Mutating a minibinder against a response regulator receiver domain

The target was a response regulator receiver domain-containing protein from Burkholderiaceae, possibly a single domain of it: MAQTKQILLVDDQADAIDALAMLLELDGHGVRTAYSGADALAVVETFIPDVALIDVSMPDMSGMHLVQLLRSNPALANTRLIALTGYAGDADKKKAAEAGFDAHVTKPVSMDQLTRLVAEAGGDRPAT

The starting design was a helical minibinder of 68 residues: SIRIAREFAPMLLGFFQAVELGAPADEVRRLFSDIEDKASRNGLDEQGLRLIAQARRAFDKAMREAAQ

The site centered on a target helix bearing hydrophobic A19, L20, M22, L23 and L26, flanked by acidic D15 and D27, and on a target loop bearing K107, P108 and V109. The binder's first helix lay across both, with support from its third. All structures and outcomes here were predicted by computer, and none was measured.

Each design was made from the best one so far, called the reference, and compared with it. Mutations were always in the binder, and target residues are labeled as such.

L13F was predicted to stabilize the complex. In the first helix, leucine had rested against target A19, L20 and L23. Phenylalanine kept these contacts and also reached target V109, so the larger ring plausibly helped by spanning the gap between the target's helix and loop. This design became the reference.

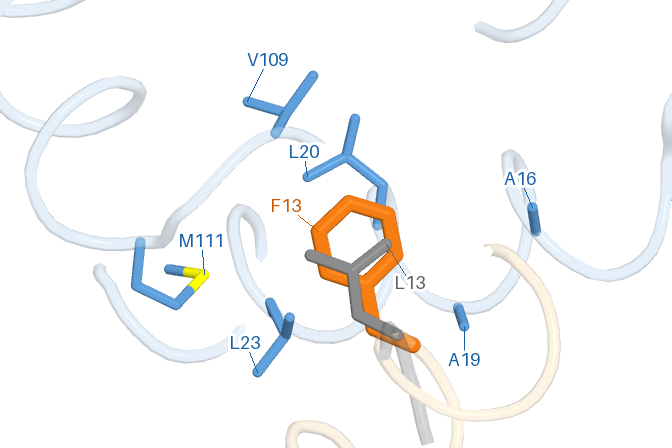
L13F, with the old side chain in gray, the new one in orange, and target residues including A19, L20, L23 and V109 in blue. The close-ups each come from a single predicted structure, whose polar contacts are dashed; the text counts only contacts that most of the models share.

R6W/F16Y ranked far worse. Arginine had only grazed target L26, whereas tryptophan lay against target L26 and D27. Tyrosine kept phenylalanine's contacts with target D15 and A16 and added A19, which binder F13 lost. Bulkier side chains may have disturbed the seating of the helix, but neither mutation could be blamed alone.

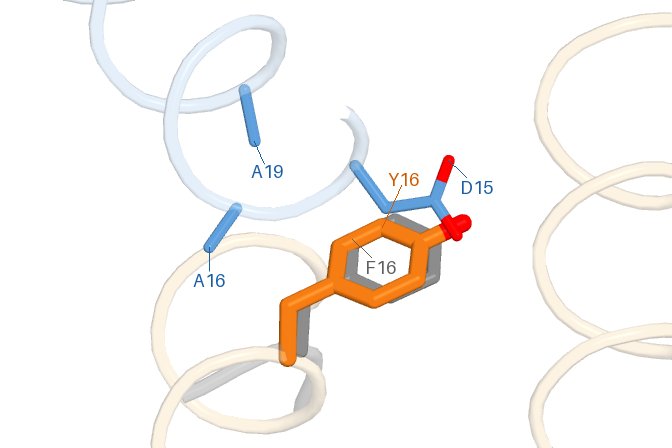
F16Y beside target D15, A16 and A19.

A5Y/R6I/F16Y/Q54K was predicted to be damaging. In the third helix, lysine replaced a hydrogen bond to target D15 with salt bridges to target D15 and D18. Isoleucine settled on target L26, and binder Y16 again reached target A19. However, where the small A5 had fitted against target M22 and L26, tyrosine only brushed L26, a loss that may have offset the gains.

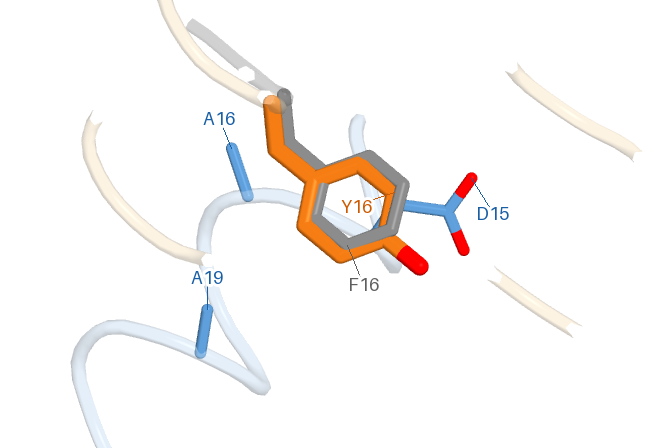
F16Y with target D15, A16 and A19 around it.

I2K/F13L/E20Q/L51V was predicted to destabilize the complex greatly. The binder shifted, and position 13 left target A19, L20 and V109 to sit against L23, S110 and M111. Glutamine removed a repulsion from target D11 and D55 but gave up the salt bridge to target K107. Lysine found no lasting partner, while valine touched target L26 as well as M22. The displaced packing and lost charge pair were both plausible causes.

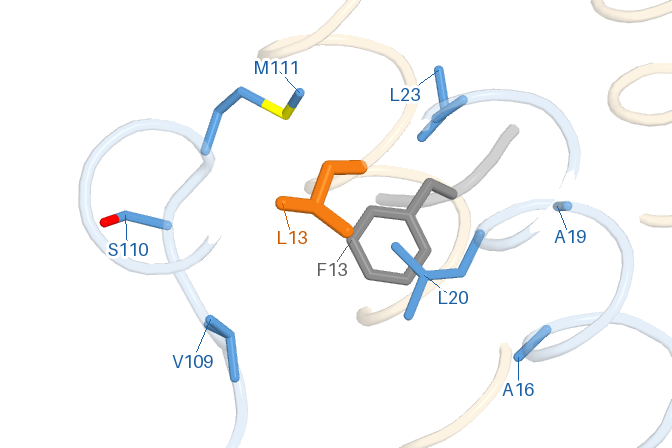
F13L among target A19, L20, L23, V109, S110 and M111.

A9R/L12F/L51I/Q54M ranked much worse than the reference. Alanine had sat against target M22 and L23; arginine stretched over target L23, L26 and M111 and paired with D27. Phenylalanine met target L23, isoleucine stayed on target M22, and methionine traded the hydrogen bond to target D15 for contact with D18, A19 and M22. Binder A5, P10 and F13 all lost contacts, suggesting that the added bulk spoiled a close fit.

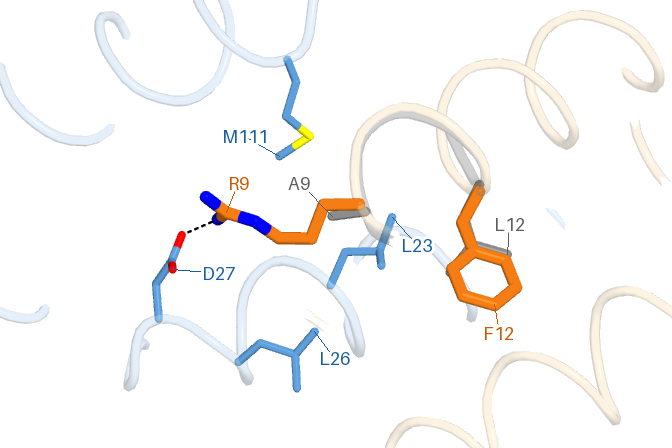
A9R/L12F near target L23, L26, D27 and M111, with the old binder superimposed on the new pose.

Q54H alone was predicted to be severely damaging. Histidine hydrogen-bonded to target D15, as glutamine had, and also leaned against it. Elsewhere, binder A5 lost target M22, while binder R6 gained a salt bridge to target D27 and a hydrogen bond to the backbone of L26. These changes did not explain so large a drop.

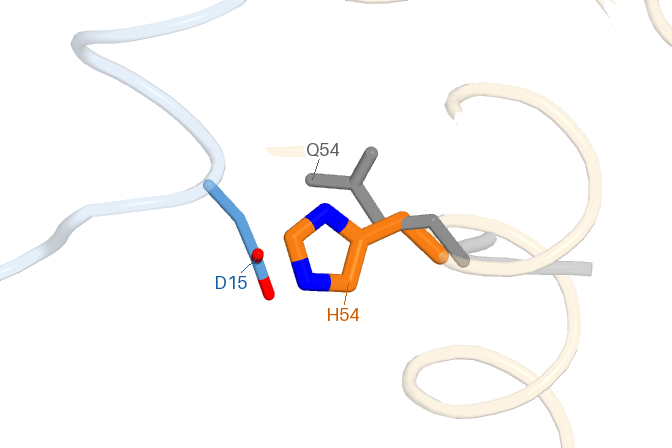
Q54H next to target D15.

R6Y/Q54R was predicted to be advantageous. Where R6 had skimmed target L26, tyrosine covered target M22, E25 and L26 and hydrogen-bonded to E25. At position 54, glutamine's hydrogen bond gave way to salt bridges with target D15 and D18 and a hydrogen bond to the backbone of A14. Binder A5 lost its contacts, and Q17 gained packing against target V109. A ring suits a hydrophobic surface and arginine an acidic patch, so either mutation could have helped. Both entered the reference.

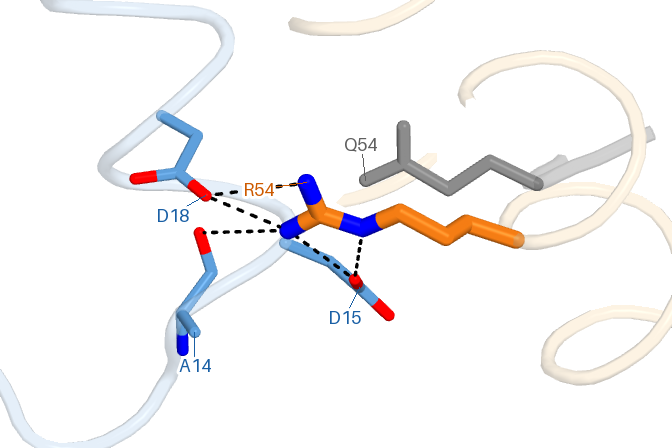
Q54R with target A14, D15 and D18.

With I2R/L21M, the design ranked far worse. Isoleucine had made no stable contact, but arginine hydrogen-bonded to the backbone of target L26, and binder Y6 lost target M22 and E25. Methionine kept leucine's contact with target K107 but not P108. Both ends of the first helix had changed, leaving the cause unresolved.

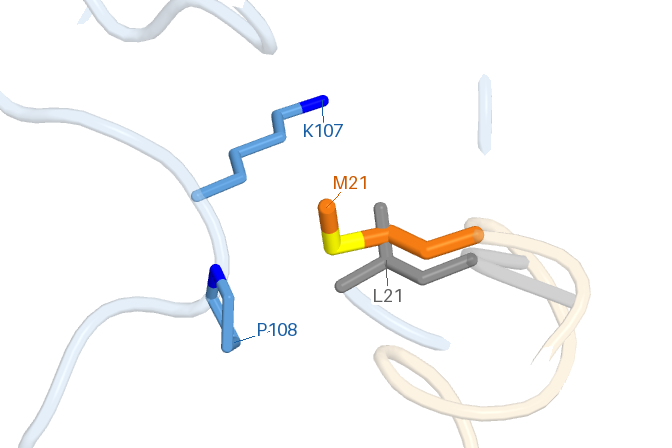
L21M beside target K107 and P108.

F13L/F16P/L21G/L51F was predicted to destabilize the complex severely, and the binder could not be placed reliably. The replaced residues had covered the hydrophobic center, target D15 and A16, the target loop and target M22. Proline interrupts a helix's backbone hydrogen bonds and glycine adds flexibility, so the first helix may have been weakened.

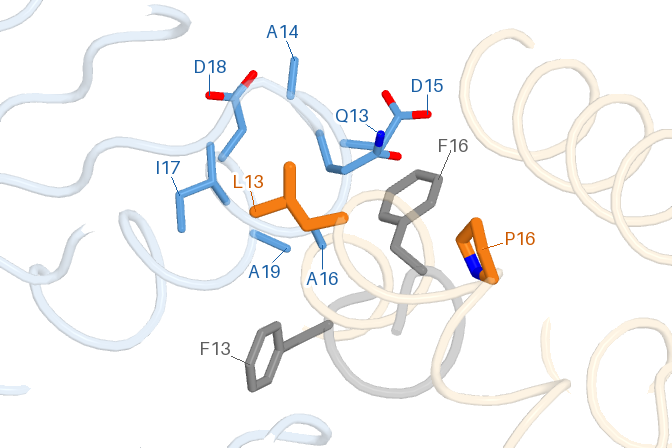
F13L/F16P superimposed on the earlier design's pose, near target D15, A16 and A19.

I2R by itself ranked worse. Arginine only grazed target L26, from a position that had lacked a steady partner. Binder Y6 exchanged target M22 and E25 for a hydrogen bond to the backbone of L26, while binder A5 gained target L26 and binder Q47 gained target M22. Any harm therefore seemed indirect.

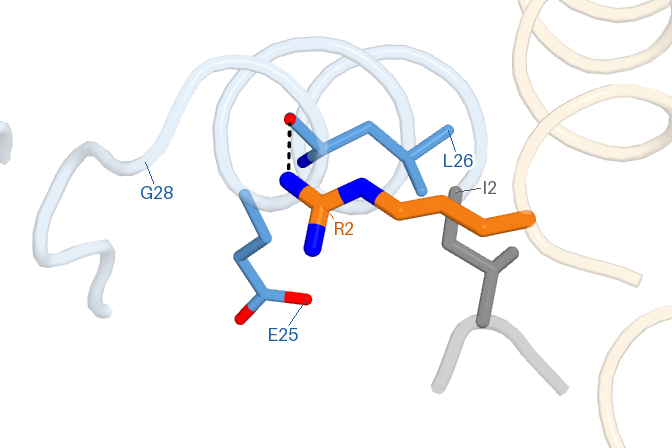
I2R near target E25, L26 and G28.

The reversion F13L was predicted to be tolerated, ranking about level with the reference. Leucine held target A19, L20 and L23 but fell short of V109 and M111. The ring's extra reach, helpful earlier, apparently mattered less with binder Y6 and R54 present. The reference kept F13.

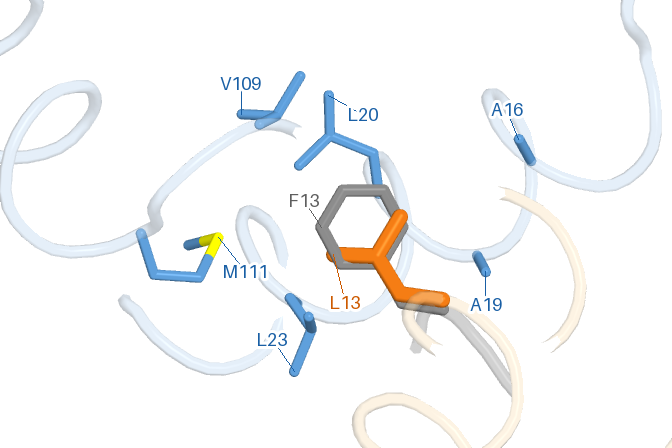
F13L surrounded by target A19, L20, L23, V109 and M111.

I2R/D60E was predicted to destabilize the complex. Neither position 2 nor position 60, in the third helix, touched the target steadily before or after. Binder Y6 again left target M22 and E25 for the backbone of L26, while binder A5 and F16 gained contacts. The mutated side chains offered no direct explanation.

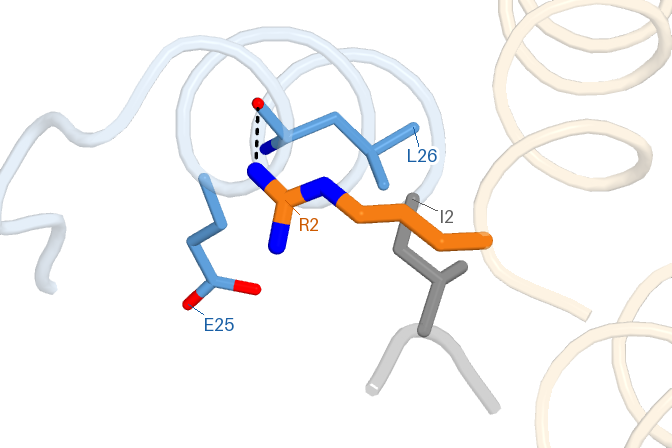
I2R with target E25 and L26.

I2R/G43P left the ranking essentially unchanged. This time the arginine lay against target L26, and binder Y6 kept its partners. Position 43, in a binder loop, made no lasting contact as glycine or proline. The proline may have offset the cost of I2R, though the contacts did not show how. Neither mutation was retained.

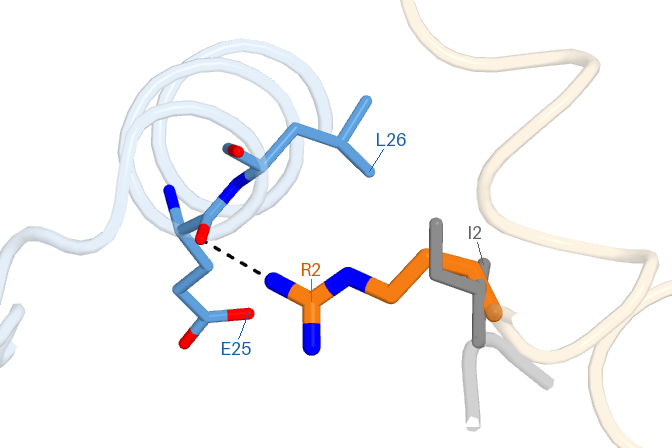
I2R alongside target E25 and L26.

Y6Q/F13P/Q17V/E20D ranked far worse, with no dependable placement on the target. It removed the rings at positions 6 and 13, put proline in mid-helix, replaced the glutamine that hydrogen-bonded to the backbone of target V109, and shortened the acid paired with target K107. Any of these could have contributed.

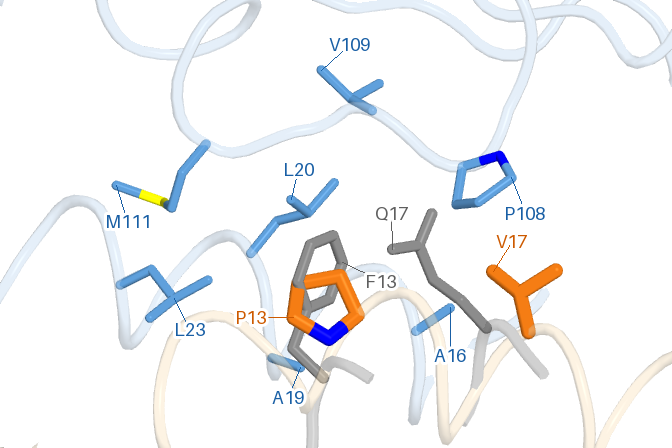
F13P/Q17V near target A19, L20, L23, P108 and V109.

Y6N/A9L/L12H/F13D was predicted to be highly damaging, and the binder's position was again uncertain. Binder Y6, A9 and F13 had covered the target's hydrophobic helix face, with L12 just brushing target A19. Aspartate at position 13 was a likely problem, since burying an unpaired charge is costly, but it was not tested alone.

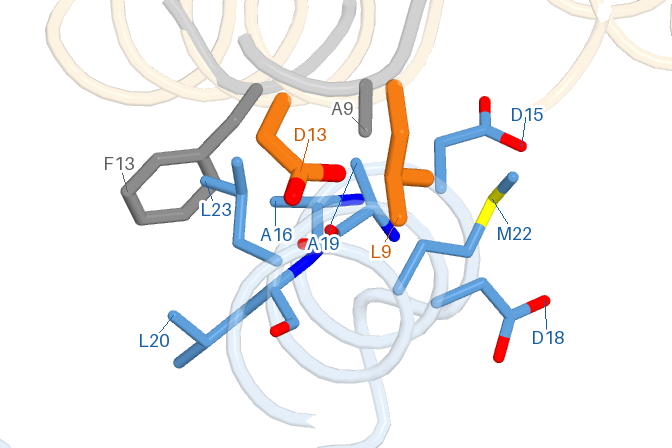
F13D/A9L overlaid on the earlier design's pose, with target A19, L20, M22 and L23.

P10L/L21M/R41K/I52F ranked better and became the reference. Leucine touched target L23, as proline had, and methionine preserved the contacts with target K107 and P108. Positions 41 and 52, in the second and third helices, had no steady target contact before or after. Binder A5 gained target L26, binder F16 gained target A19, and binder Y6 traded target M22 and E25 for L23, so its hydrogen bond to E25 was evidently dispensable. Removing proline may have regularized the first helix, although no single mutation could be credited.

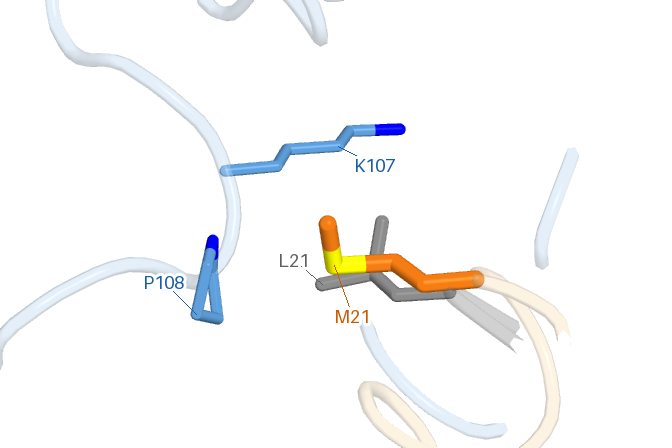
L21M with target K107 and P108.

F13L/R57K was predicted to be roughly neutral and was not kept. Leucine retained target A16, A19, L20, L23 and M111, losing only V109, while binder M21 gained target Y87. Position 57, in the third helix, had no stable partner with either side chain. Leucine again seemed to fill the hydrophobic center adequately.

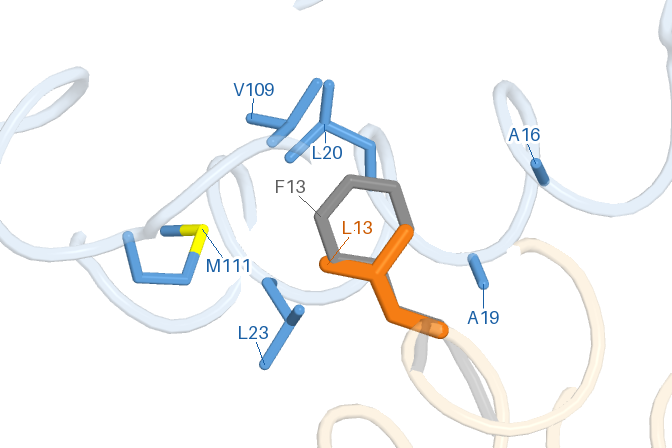
F13L amid target A16, A19, L20, L23, V109 and M111.

A5L ranked about the same as the reference. Leucine kept alanine's contact with target L26 and added M22. This edge of the site apparently had room for a larger aliphatic side chain without rewarding it, and A5 stayed.

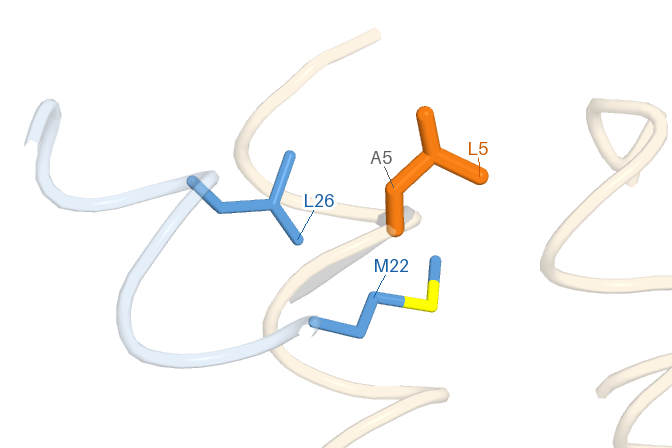
A5L beside target M22 and L26.

The best design overall carried R6Y/P10L/L13F/L21M/R41K/I52F/Q54R, ranked far better than the start and had a confidently predicted interface. Its sequence was: SIRIAYEFALMLFGFFQAVEMGAPADEVRRLFSDIEDKASKNGLDEQGLRLFARARRAFDKAMREAAQ

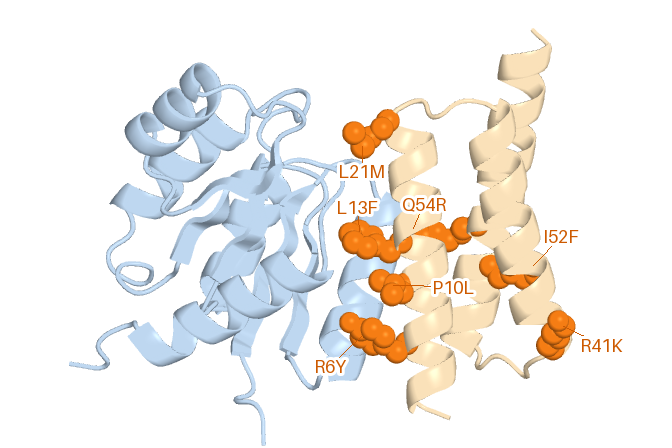
The whole final complex, with the target in pale blue, the binder in pale orange and side chains that differ from the start as orange spheres.

Against this target, the predictions favored an unbroken first helix with a large hydrophobic side chain at position 13, seated among target A19, L20, L23, V109 and M111. Phenylalanine reached furthest, though leucine did about as well in the improved designs. Around it, binder A5, Y6, A9, L10, Q47 and L51 covered target M22, L23 and L26, while binder F16 lay over target D15, A16 and A19.

At the margins, the favored design paired binder R54 with acidic target D15 and D18, binder Q17 with the backbone of target V109, and binder E20 with target K107, and it laid hydrophobic M21 along the target loop. These choices were never tested singly. The predictions disfavored histidine at binder position 54 and, usually, arginine at position 2. They also went against combinations that introduced proline or glycine into the first helix, charge at position 13, bulk at position 9 or tyrosine at position 16, or that replaced E20.